# A nanobody against the helix and strand face of an Arm DNA-binding domain

The surface covered by this nanobody lay on a bacterial Arm DNA-binding domain-containing protein, where a helix ran alongside a set of strands and led into a loop. It offered a mix of hydrophobic side chains, exposed backbone and charged groups.

Target sequence: MPLADLAIRRAKPADKPQKLSDAGGLYLYVTVAGAKSWRWKYRFGGKEKVLALGLYPDVSLASARDARDDARRLLAQRGGPRASTRRPQRRPP

Starting nanobody: QLQLVESGGGLVQAGGSMRLSCAASRNIELYEMGWHRQAPGKQRELVAKIALTLTDYADSVKGRFTISRDNTKNTVYLQMNSLKVEDTAVYYCAAQDLEDLENYWGQGTQVTVSS

Structure prediction before any mutation:
Amino acid sequence: MPLADLAIRRAKPADKPQKLSDAGGLYLYVTVAGAKSWRWKYRFGGKEKVLALGLYPDVSLASARDARDDARRLLAQRGGPRASTRRPQRRPP
Amino acid sequence: QLQLVESGGGLVQAGGSMRLSCAASRNIELYEMGWHRQAPGKQRELVAKIALTLTDYADSVKGRFTISRDNTKNTVYLQMNSLKVEDTAVYYCAAQDLEDLENYWGQGTQVTVSS
């Protein structure tokens, strides 16, 4: 069921993190502390992957949907920018 | 392991323009790329950032600065127009992996705006 703005504004933290699903793999992740993070779930190479798209309300529902659609286009065009890439390793300071 | 190298800084007169570049060592399509700055005696602050279709700017630079990127060149840019003495700072390129949220920083480039 797609999200509505009112549901987002009314979402309150609980003792466990919550996922409020929109569509196409987009959901709002509500932390125990009350932060509301847009995330996009997708599958690549048989693995489930997640992108963080920013925090509500700085990123609106409409903007999160636009970002999801852009990410989906990028992955469809190129077979994913991470198709052959191992996870980056951090360089020690 | 993502490496970021800034270029394009220097001395410029107030009212002038300057473009900063940040070359990344790998594809940046699924990174949040950004510019931060730190003036002497001040804390580092966000100037502009871009991720997918999302952009954001500090209020102090809106209408004057534009962030953009060229994914084919793994490069992000900051076009700075109508520069003010207050824009004088070391400018840092930053990247955050949208998947694992790891952060990467460049070494910085000095921008000095003279009156």
């Amino acid at each position: 069921m797609p999200l509505a703005d009112l549901a987002i504004r009314r979402a309150k933290p609980a003792d466990k993190p919550q996922k409020l699903s929109d569509a196409g793999g987009l959901y709002l992740y509500v932390t125990v502390a009350g932060a509301k993070s847009w995330r996009w779930k997708y599958r690549f190479g048989g693995k489930e992957k997640v992108l963080a798209l920013g925090l509500y309300p700085d990123v609106s529902l409409a903007s999160a949907r636009d970002a999801r659609d852009d990410a989906r286009r990028l992955l469809a065009q190129r077979g994913g920018p991470r198709a052959s890439t191992r996870r980056p390793q951090r360089r020690p300071p | 392991q993502l490496q970021l190298v800034e270029s394009g800084g220097g001395l410029v007169q107030a009212g002038g323009s300057m473009r900063l570049s940040c070359a990344a060592s790998r594809n940046i399509e699924l990174y949040e790329m950004g510019w931060h700055r730190q003036a002497p005696g001040k804390q580092r602050e966000l100037v502009a950032k871009i991720a997918l279709t999302l952009t954001d700017y500090a209020d102090s630079v809106k209408g004057r600065f534009t962030i953009s990127r060229d994914n084919t060149k793994n490069t992000v840019y900051l076009q700075m127009n109508s520069l003010k003495v207050e824009d004088t700072a070391v400018y840092y390129c930053a990247a955050q992996d949208l998947e694992d949220l790891e952060n990467y920083w460049g070494q910085g480039t000095q921008v000095t705006v003279s009156s």

All structures and binding outcomes described here came from computational prediction, and none was measured. Numbering is sequential along each chain and follows no antibody scheme.

In the starting model, E29 of the binder's CDR1 rested on target L74 and formed a salt bridge with target R78. CDR2 followed the helix: binder L52 lay against target A67 and A71, binder T53 met target D70 and hydrogen-bonded to the A67 backbone, and binder L54 covered target V59, S63 and A67. On the strand side, L98 of CDR3 leaned on target L51 and made a main-chain hydrogen bond with target A52, while binder E99 paired with target K49.

Each candidate was made by editing the running best, initially the starting nanobody, and was compared with it.

## CDR3 and the middle of the helix

D100W, in CDR3, was computed to be strongly unfavorable. The aspartate had no stable partner on the target, and with tryptophan the binder could not be placed reliably. No lost contact explained this, though a large ring may have been hard to accommodate beside binder L98 and E99.

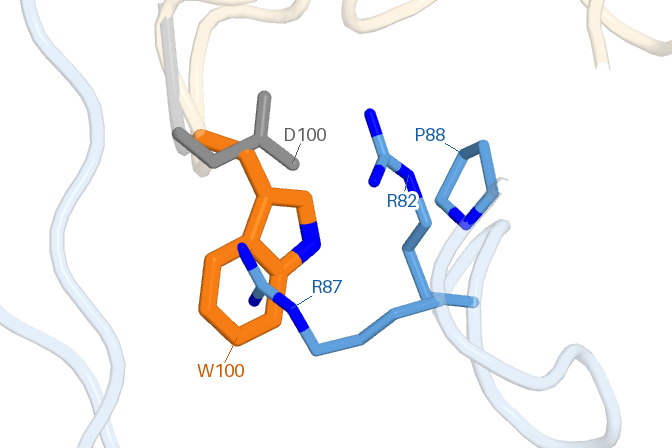
D100W overlaid on the earlier pose, with the old side chain in gray, the new one in orange and target R82, R87 and P88 in blue. Here and below, any dashes link polar atoms that lie close in one sampled model; the description keeps to bonds found in a majority of the models.

For Y31F/T53F/D97E, the computed outcome was also very unfavorable, and no dependable arrangement of the complex emerged. Of the three original residues, only T53 had engaged the target. Phenylalanine has no hydroxyl to offer the backbone of target A67, which suggested a cause, although the edits were not separated.

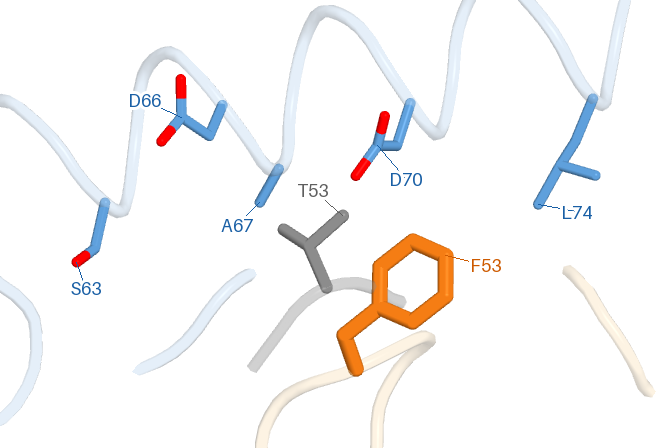
T53F with target S63, D66, A67, D70 and L74.

R26I/Y31E/T53N was computed to be unfavorable, with the binder's position left uncertain. R26 and Y31 in CDR1 had made no lasting contact, so the threonine on the helix was again the only contact residue replaced. An effect on the shape of CDR1 could not be excluded.

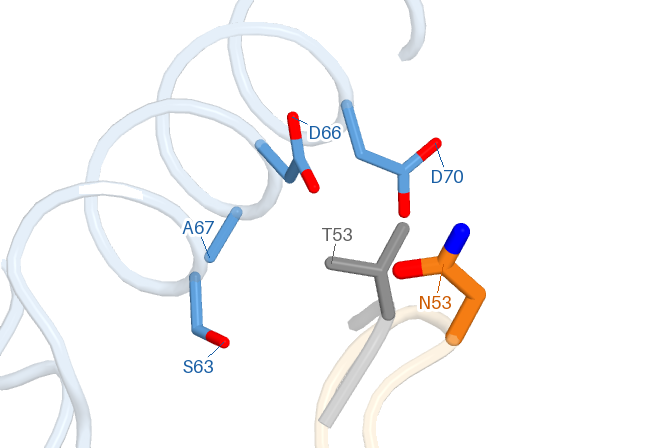
T53N superimposed on the earlier pose, beside target S63, D66, A67 and D70.

The combination T53N/L101Q/N103Y came out as strongly unfavorable and gave no trustworthy complex. Besides replacing the threonine, it changed two CDR3 residues: L101, which had grazed target A52, and N103, which had no consistent contact. The blame could not be apportioned, and the starting nanobody remained the running best.

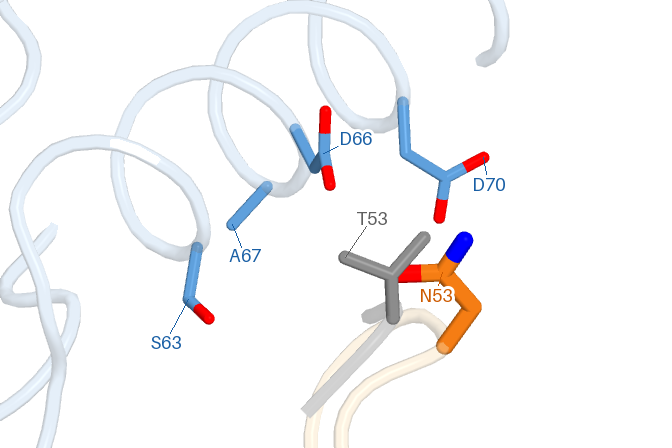
T53N from this candidate, laid onto the earlier pose near target S63, D66, A67 and D70.

## Along the helix and around the rim

E29G was computed to be favorable and became the running best. It gave up the salt bridge to target R78 and kept only a glancing contact with target L74, so the contacts did not explain the gain. Glycine may have let CDR1 settle more comfortably, and an exposed salt bridge often contributes little because water solvates both partners well.

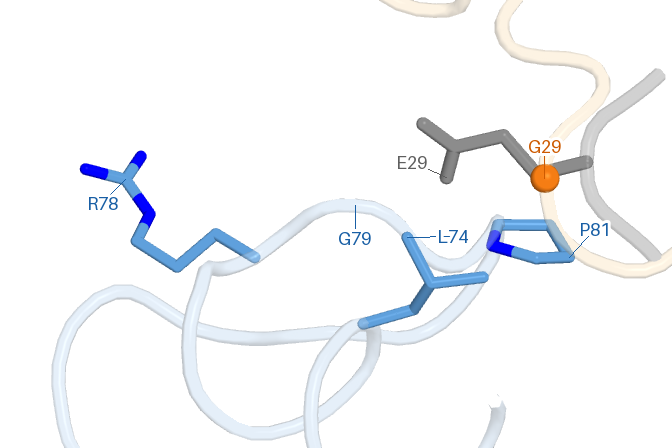
E29G with target L74, R78, G79 and P81.

On that background, G29D/L54H/D100T gave an unfavorable prediction. D29 lay against target L74 and R78 and restored the salt bridge, while position 100 stayed out of contact. In CDR2, the more polar histidine kept target V59 but lost S63 and A67. Binder L52 also left target D70, and binder T53 lost its hydrogen bond, suggesting a looser fit along the helix.

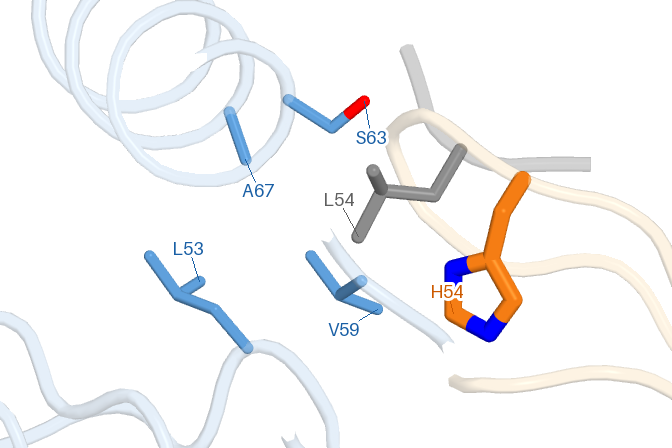
L54H with target L53, V59, S63 and A67.

Taken alone, D100T was computed to be favorable, and it joined G29 in the running best. Neither aspartate nor threonine held a steady contact, leaving the reason unclear. Removing a charge from the acidic CDR3 without adding the bulk of tryptophan may have helped the loop. The result also pointed to the other two edits as the source of the preceding loss.

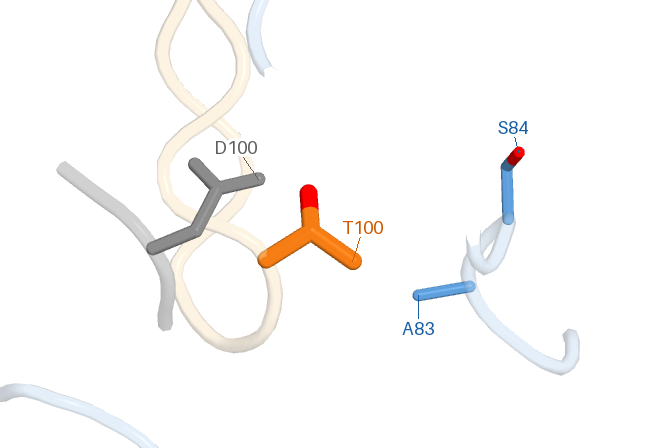
D100T near target A83 and S84.

T53N by itself was strongly unfavorable in the calculation. Threonine had been lying against target D66 and D70 while hydrogen-bonding to the A67 backbone. Asparagine kept those contacts, added a hydrogen bond to the target D66 backbone and bonded through its own backbone to D70, but the binder shifted. The extra bonds apparently came at the cost of a placement that suited the compact threonine.

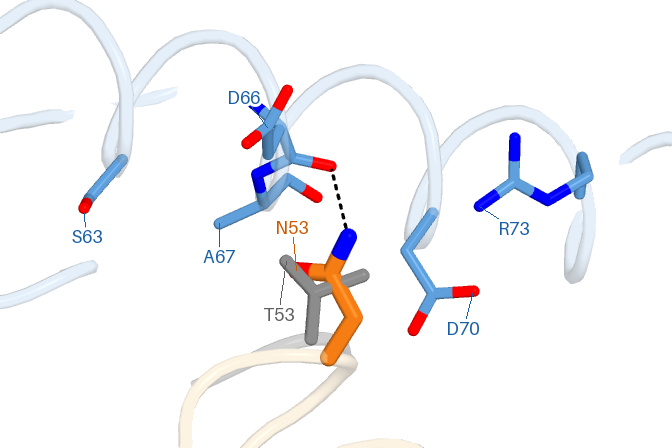
T53N among target S63, D66, A67, D70 and R73.

G29L was computed to be highly unfavorable. Glycine had only brushed target L74, and with leucine there was no convincing placement of the binder. Given that glycine had also outperformed glutamate, this part of CDR1 seemed poorly suited to a long or bulky hydrophobic side chain, despite the target leucine nearby.

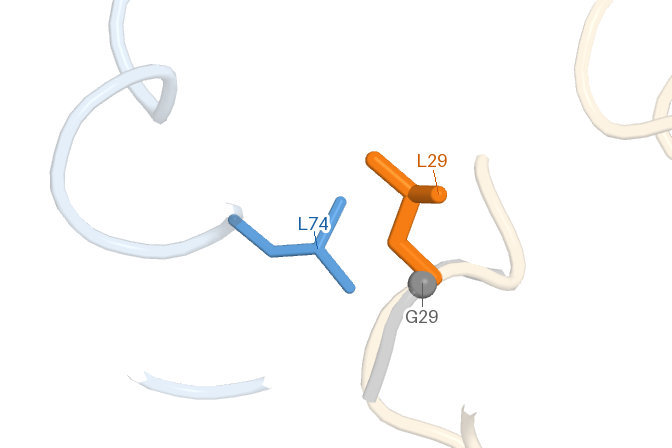
G29L beside target L74.

E102Q was computed to be neutral and was not carried forward. Neither side chain engaged the target from this CDR3 position, so removing a negative charge from the loop was no general route to improvement.

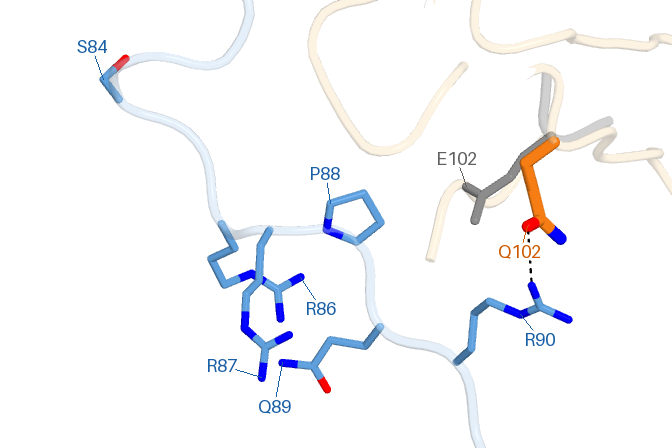
E102Q near target S84 and the stretch from R86 to R90.

## The strand edge and the CDR2 footprint

A strongly unfavorable prediction followed L98D. Leucine had covered target L51 while its backbone bonded to that of target A52, whereas the aspartate variant had no well-defined position. A main-chain bond does not require leucine in principle, but the hydrophobic side chain probably positioned that bond and sheltered it from water.

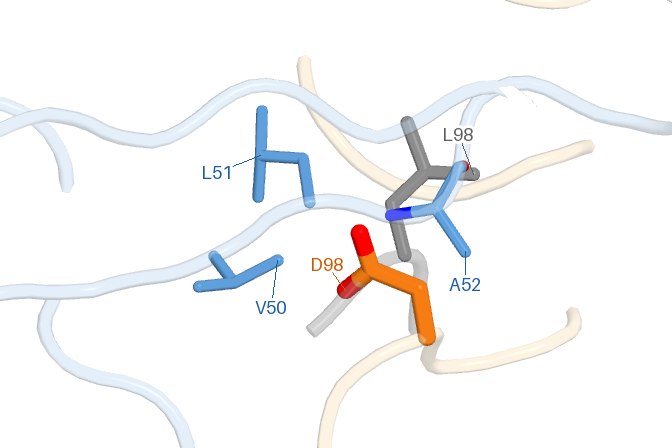
L98D overlaid on the earlier pose, with target V50, L51 and A52.

L52E, too, was computed to be very unfavorable and left the complex unresolved. The binder's leucine had rested on target A67, D70 and A71. Alanines leave a shallow nonpolar patch on a helix, and a glutamate there would probably be partly buried as well as repelled by target D70.

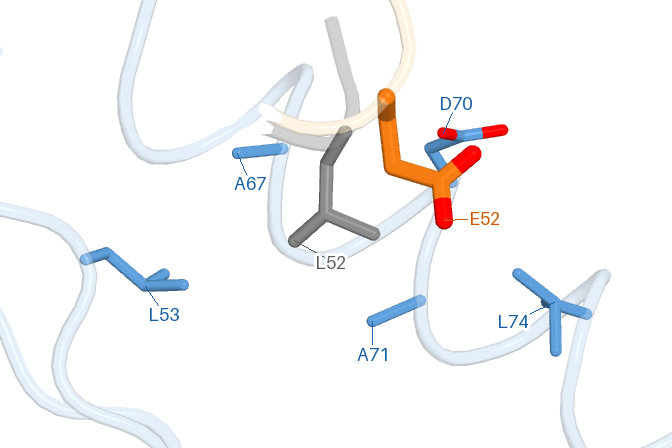
L52E laid onto the earlier pose, with target L53, A67, D70, A71 and L74.

The computed effect of D56A was favorable, and the edit was added to G29 and T100 in the running best. This CDR2 position had no persistent target contact before or after. Over in CDR1, however, binder N27 now met target P81, so the benefit may have been indirect, through a small adjustment of the loops.

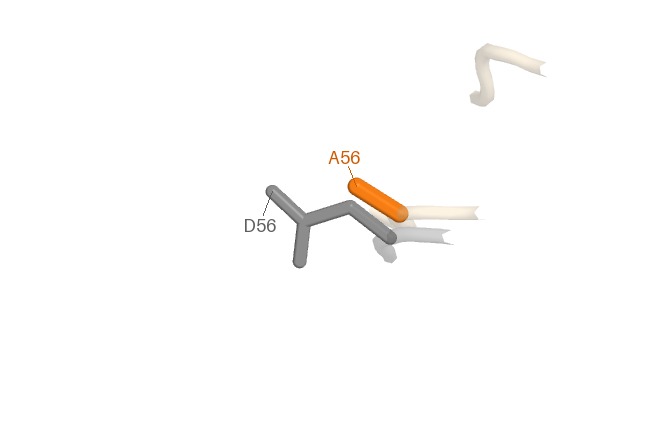
D56A, with no target residue close enough to be drawn.

## The hydrophobic pocket and its neighboring helix

G29D/D97N/L101V was computed to be unfavorable. In the running best, binder D97 had come to form a salt bridge with target R82, which asparagine could not keep. D29 leaned on target L74, and V101 lost the leucine's faint contact with target A52. Binder N27 and L30 also came away from target P81, and binder E99 from R82. A weaker hold on this target loop was a plausible cause, though no single edit could be blamed.

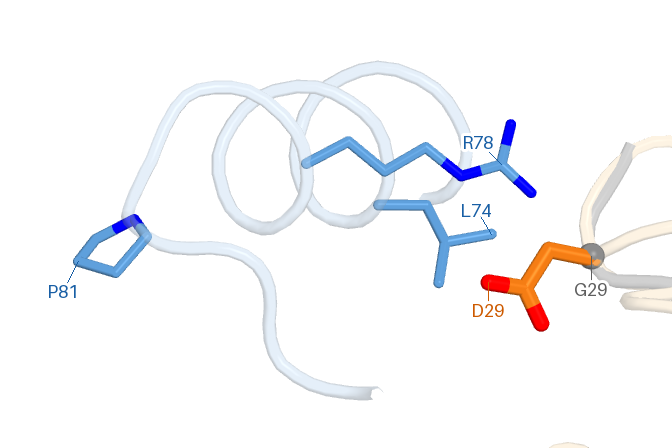
G29D with target L74, R78 and P81.

L30V, in CDR1, proved strongly unfavorable in the model. Leucine had reached target L51, L75, P81 and R82, bridging strand, helix and loop. Valine retained only L51, and binder N27 lost target P81. Hydrophobic character alone seemed insufficient without the length to span this pocket.

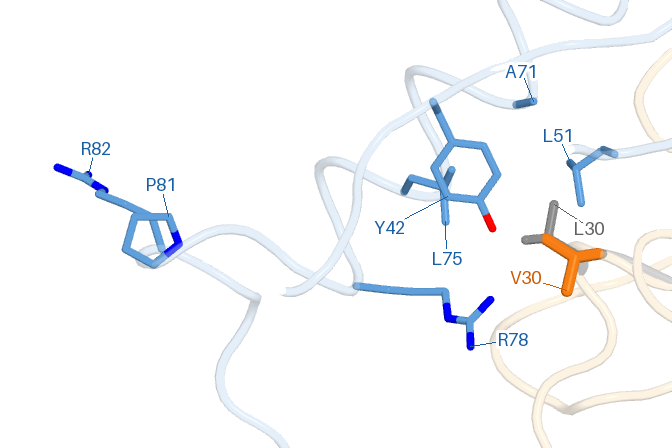
L30V with target Y42, L51, A71, L75, R78, P81 and R82.

For G29D/T53Y/L54I, the result was computed to be very unfavorable. D29 formed a salt bridge with target R78, but Y53 kept only target D70, losing D66 and the A67 hydrogen bond, and I54 no longer reached target V59. The binder shifted, separating its N27 from target P81, its L52 from target D70 and its L98 from target L51. The reshaped CDR2 may have displaced the other loops as well.

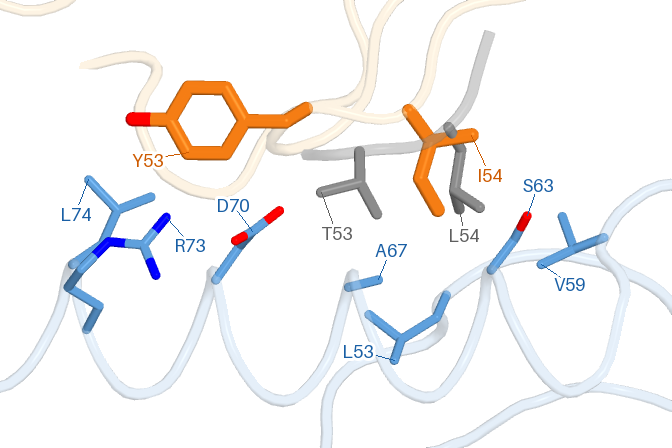
L54I and T53Y with target L53, V59, S63, A67, D70, R73 and L74.

G29D/L30F/Q96R was computed to be favorable, and all three edits entered the running best. F30 kept target L51 and P81 and traded L75 and R82 for W40, Y42, A71 and L74, bringing its ring against the aromatic residues of the strands. D29 lay against target L74 and formed a salt bridge with R78. Position 96 in CDR3 stayed unengaged, and binder N27 lost target P81. Better filling of the pocket was an attractive explanation, but L30F was not tested alone.

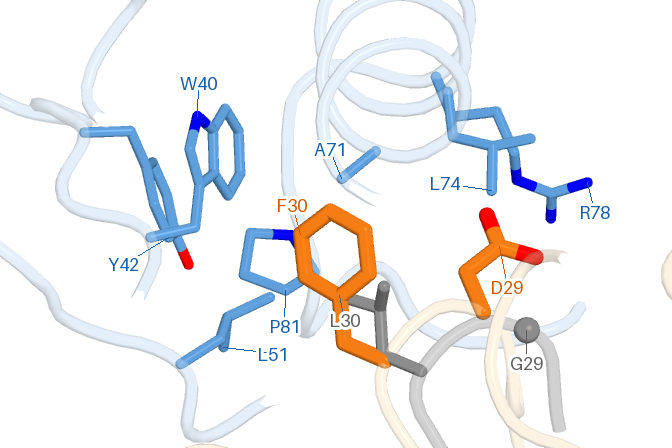
L30F and G29D with target W40, Y42, L51, A71, L74, R78 and P81.

L54F gave a strongly unfavorable computed outcome. Leucine had fitted against target L53, V59, S63 and A67, of which phenylalanine kept V59 and A67. Binder T53 lost target D66 and its hydrogen bond to A67, and binder F30 lost target W40. The ring appeared to be the wrong shape for this site, disturbing contacts well beyond it.

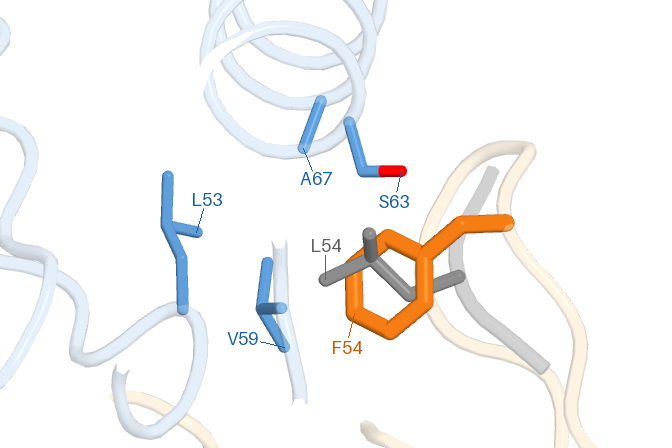
L54F with target L53, V59, S63 and A67.

D29G was computed to make little difference, so the running best kept its aspartate. Glycine gave up the salt bridge with target R78 and only skimmed target L74 and P81, while binder N27 regained P81. The salt bridge therefore looked dispensable, and the earlier gain from three edits more likely came from L30F, Q96R or both.

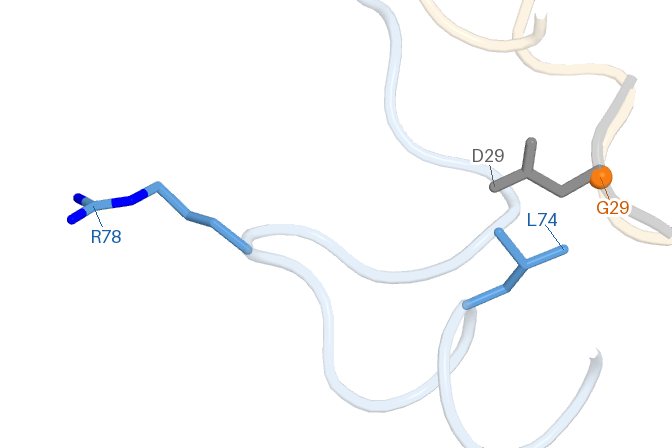
D29G beside target L74 and R78.

## The interface as a whole

The best design overall differed from the start by E29D/L30F/D56A/Q96R/D100T. It was computed to be far more favorable, and its interface was predicted with confidence.

Final nanobody: QLQLVESGGGLVQAGGSMRLSCAASRNIDFYEMGWHRQAPGKQRELVAKIALTLTAYADSVKGRFTISRDNTKNTVYLQMNSLKVEDTAVYYCAARDLETLENYWGQGTQVTVSS

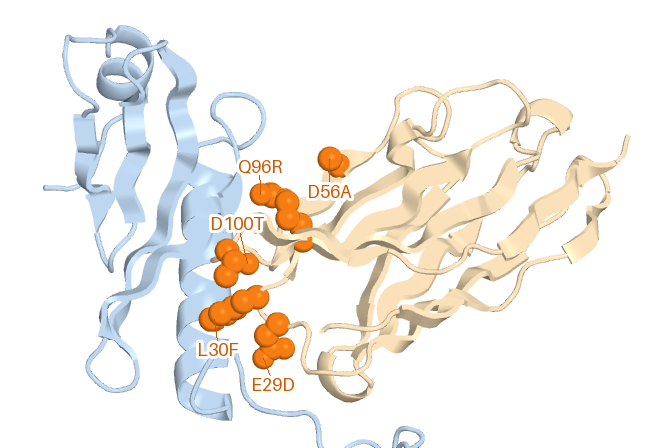
The final complex, with the target in pale blue, the binder in pale orange and the side chains that differ from the start as orange spheres.

Along the helix, the predictions favored a closely fitted CDR2: binder L52 over target A67 and A71, a compact T53 hydrogen-bonding to the target A67 backbone, and binder L54 against target L53, V59 and S63. At the strand edge they favored a hydrophobic binder L98 over target L51, with its backbone bonded to target A52. Nearby, the acidic D97 and E99 of the binder paired with target R82, and E99 also with target K49.

Binder position 30 appeared to need a hydrophobic side chain with reach, and the best design had phenylalanine there against target W40 and Y42. Position 29 did about equally well with glycine or aspartate in that design. Away from direct contact, alanine at 56 and threonine at 100 were preferred to aspartate.

The predictions argued against acidic residues at binder positions 52 and 98, asparagine at 53, phenylalanine at 54, valine at 30, leucine at 29 and tryptophan at 100. Aromatic residues at 53 appeared only in combinations, which also fared poorly. On this surface, preserving the fit of the loops seemed to matter more than adding a hydrogen bond or salt bridge.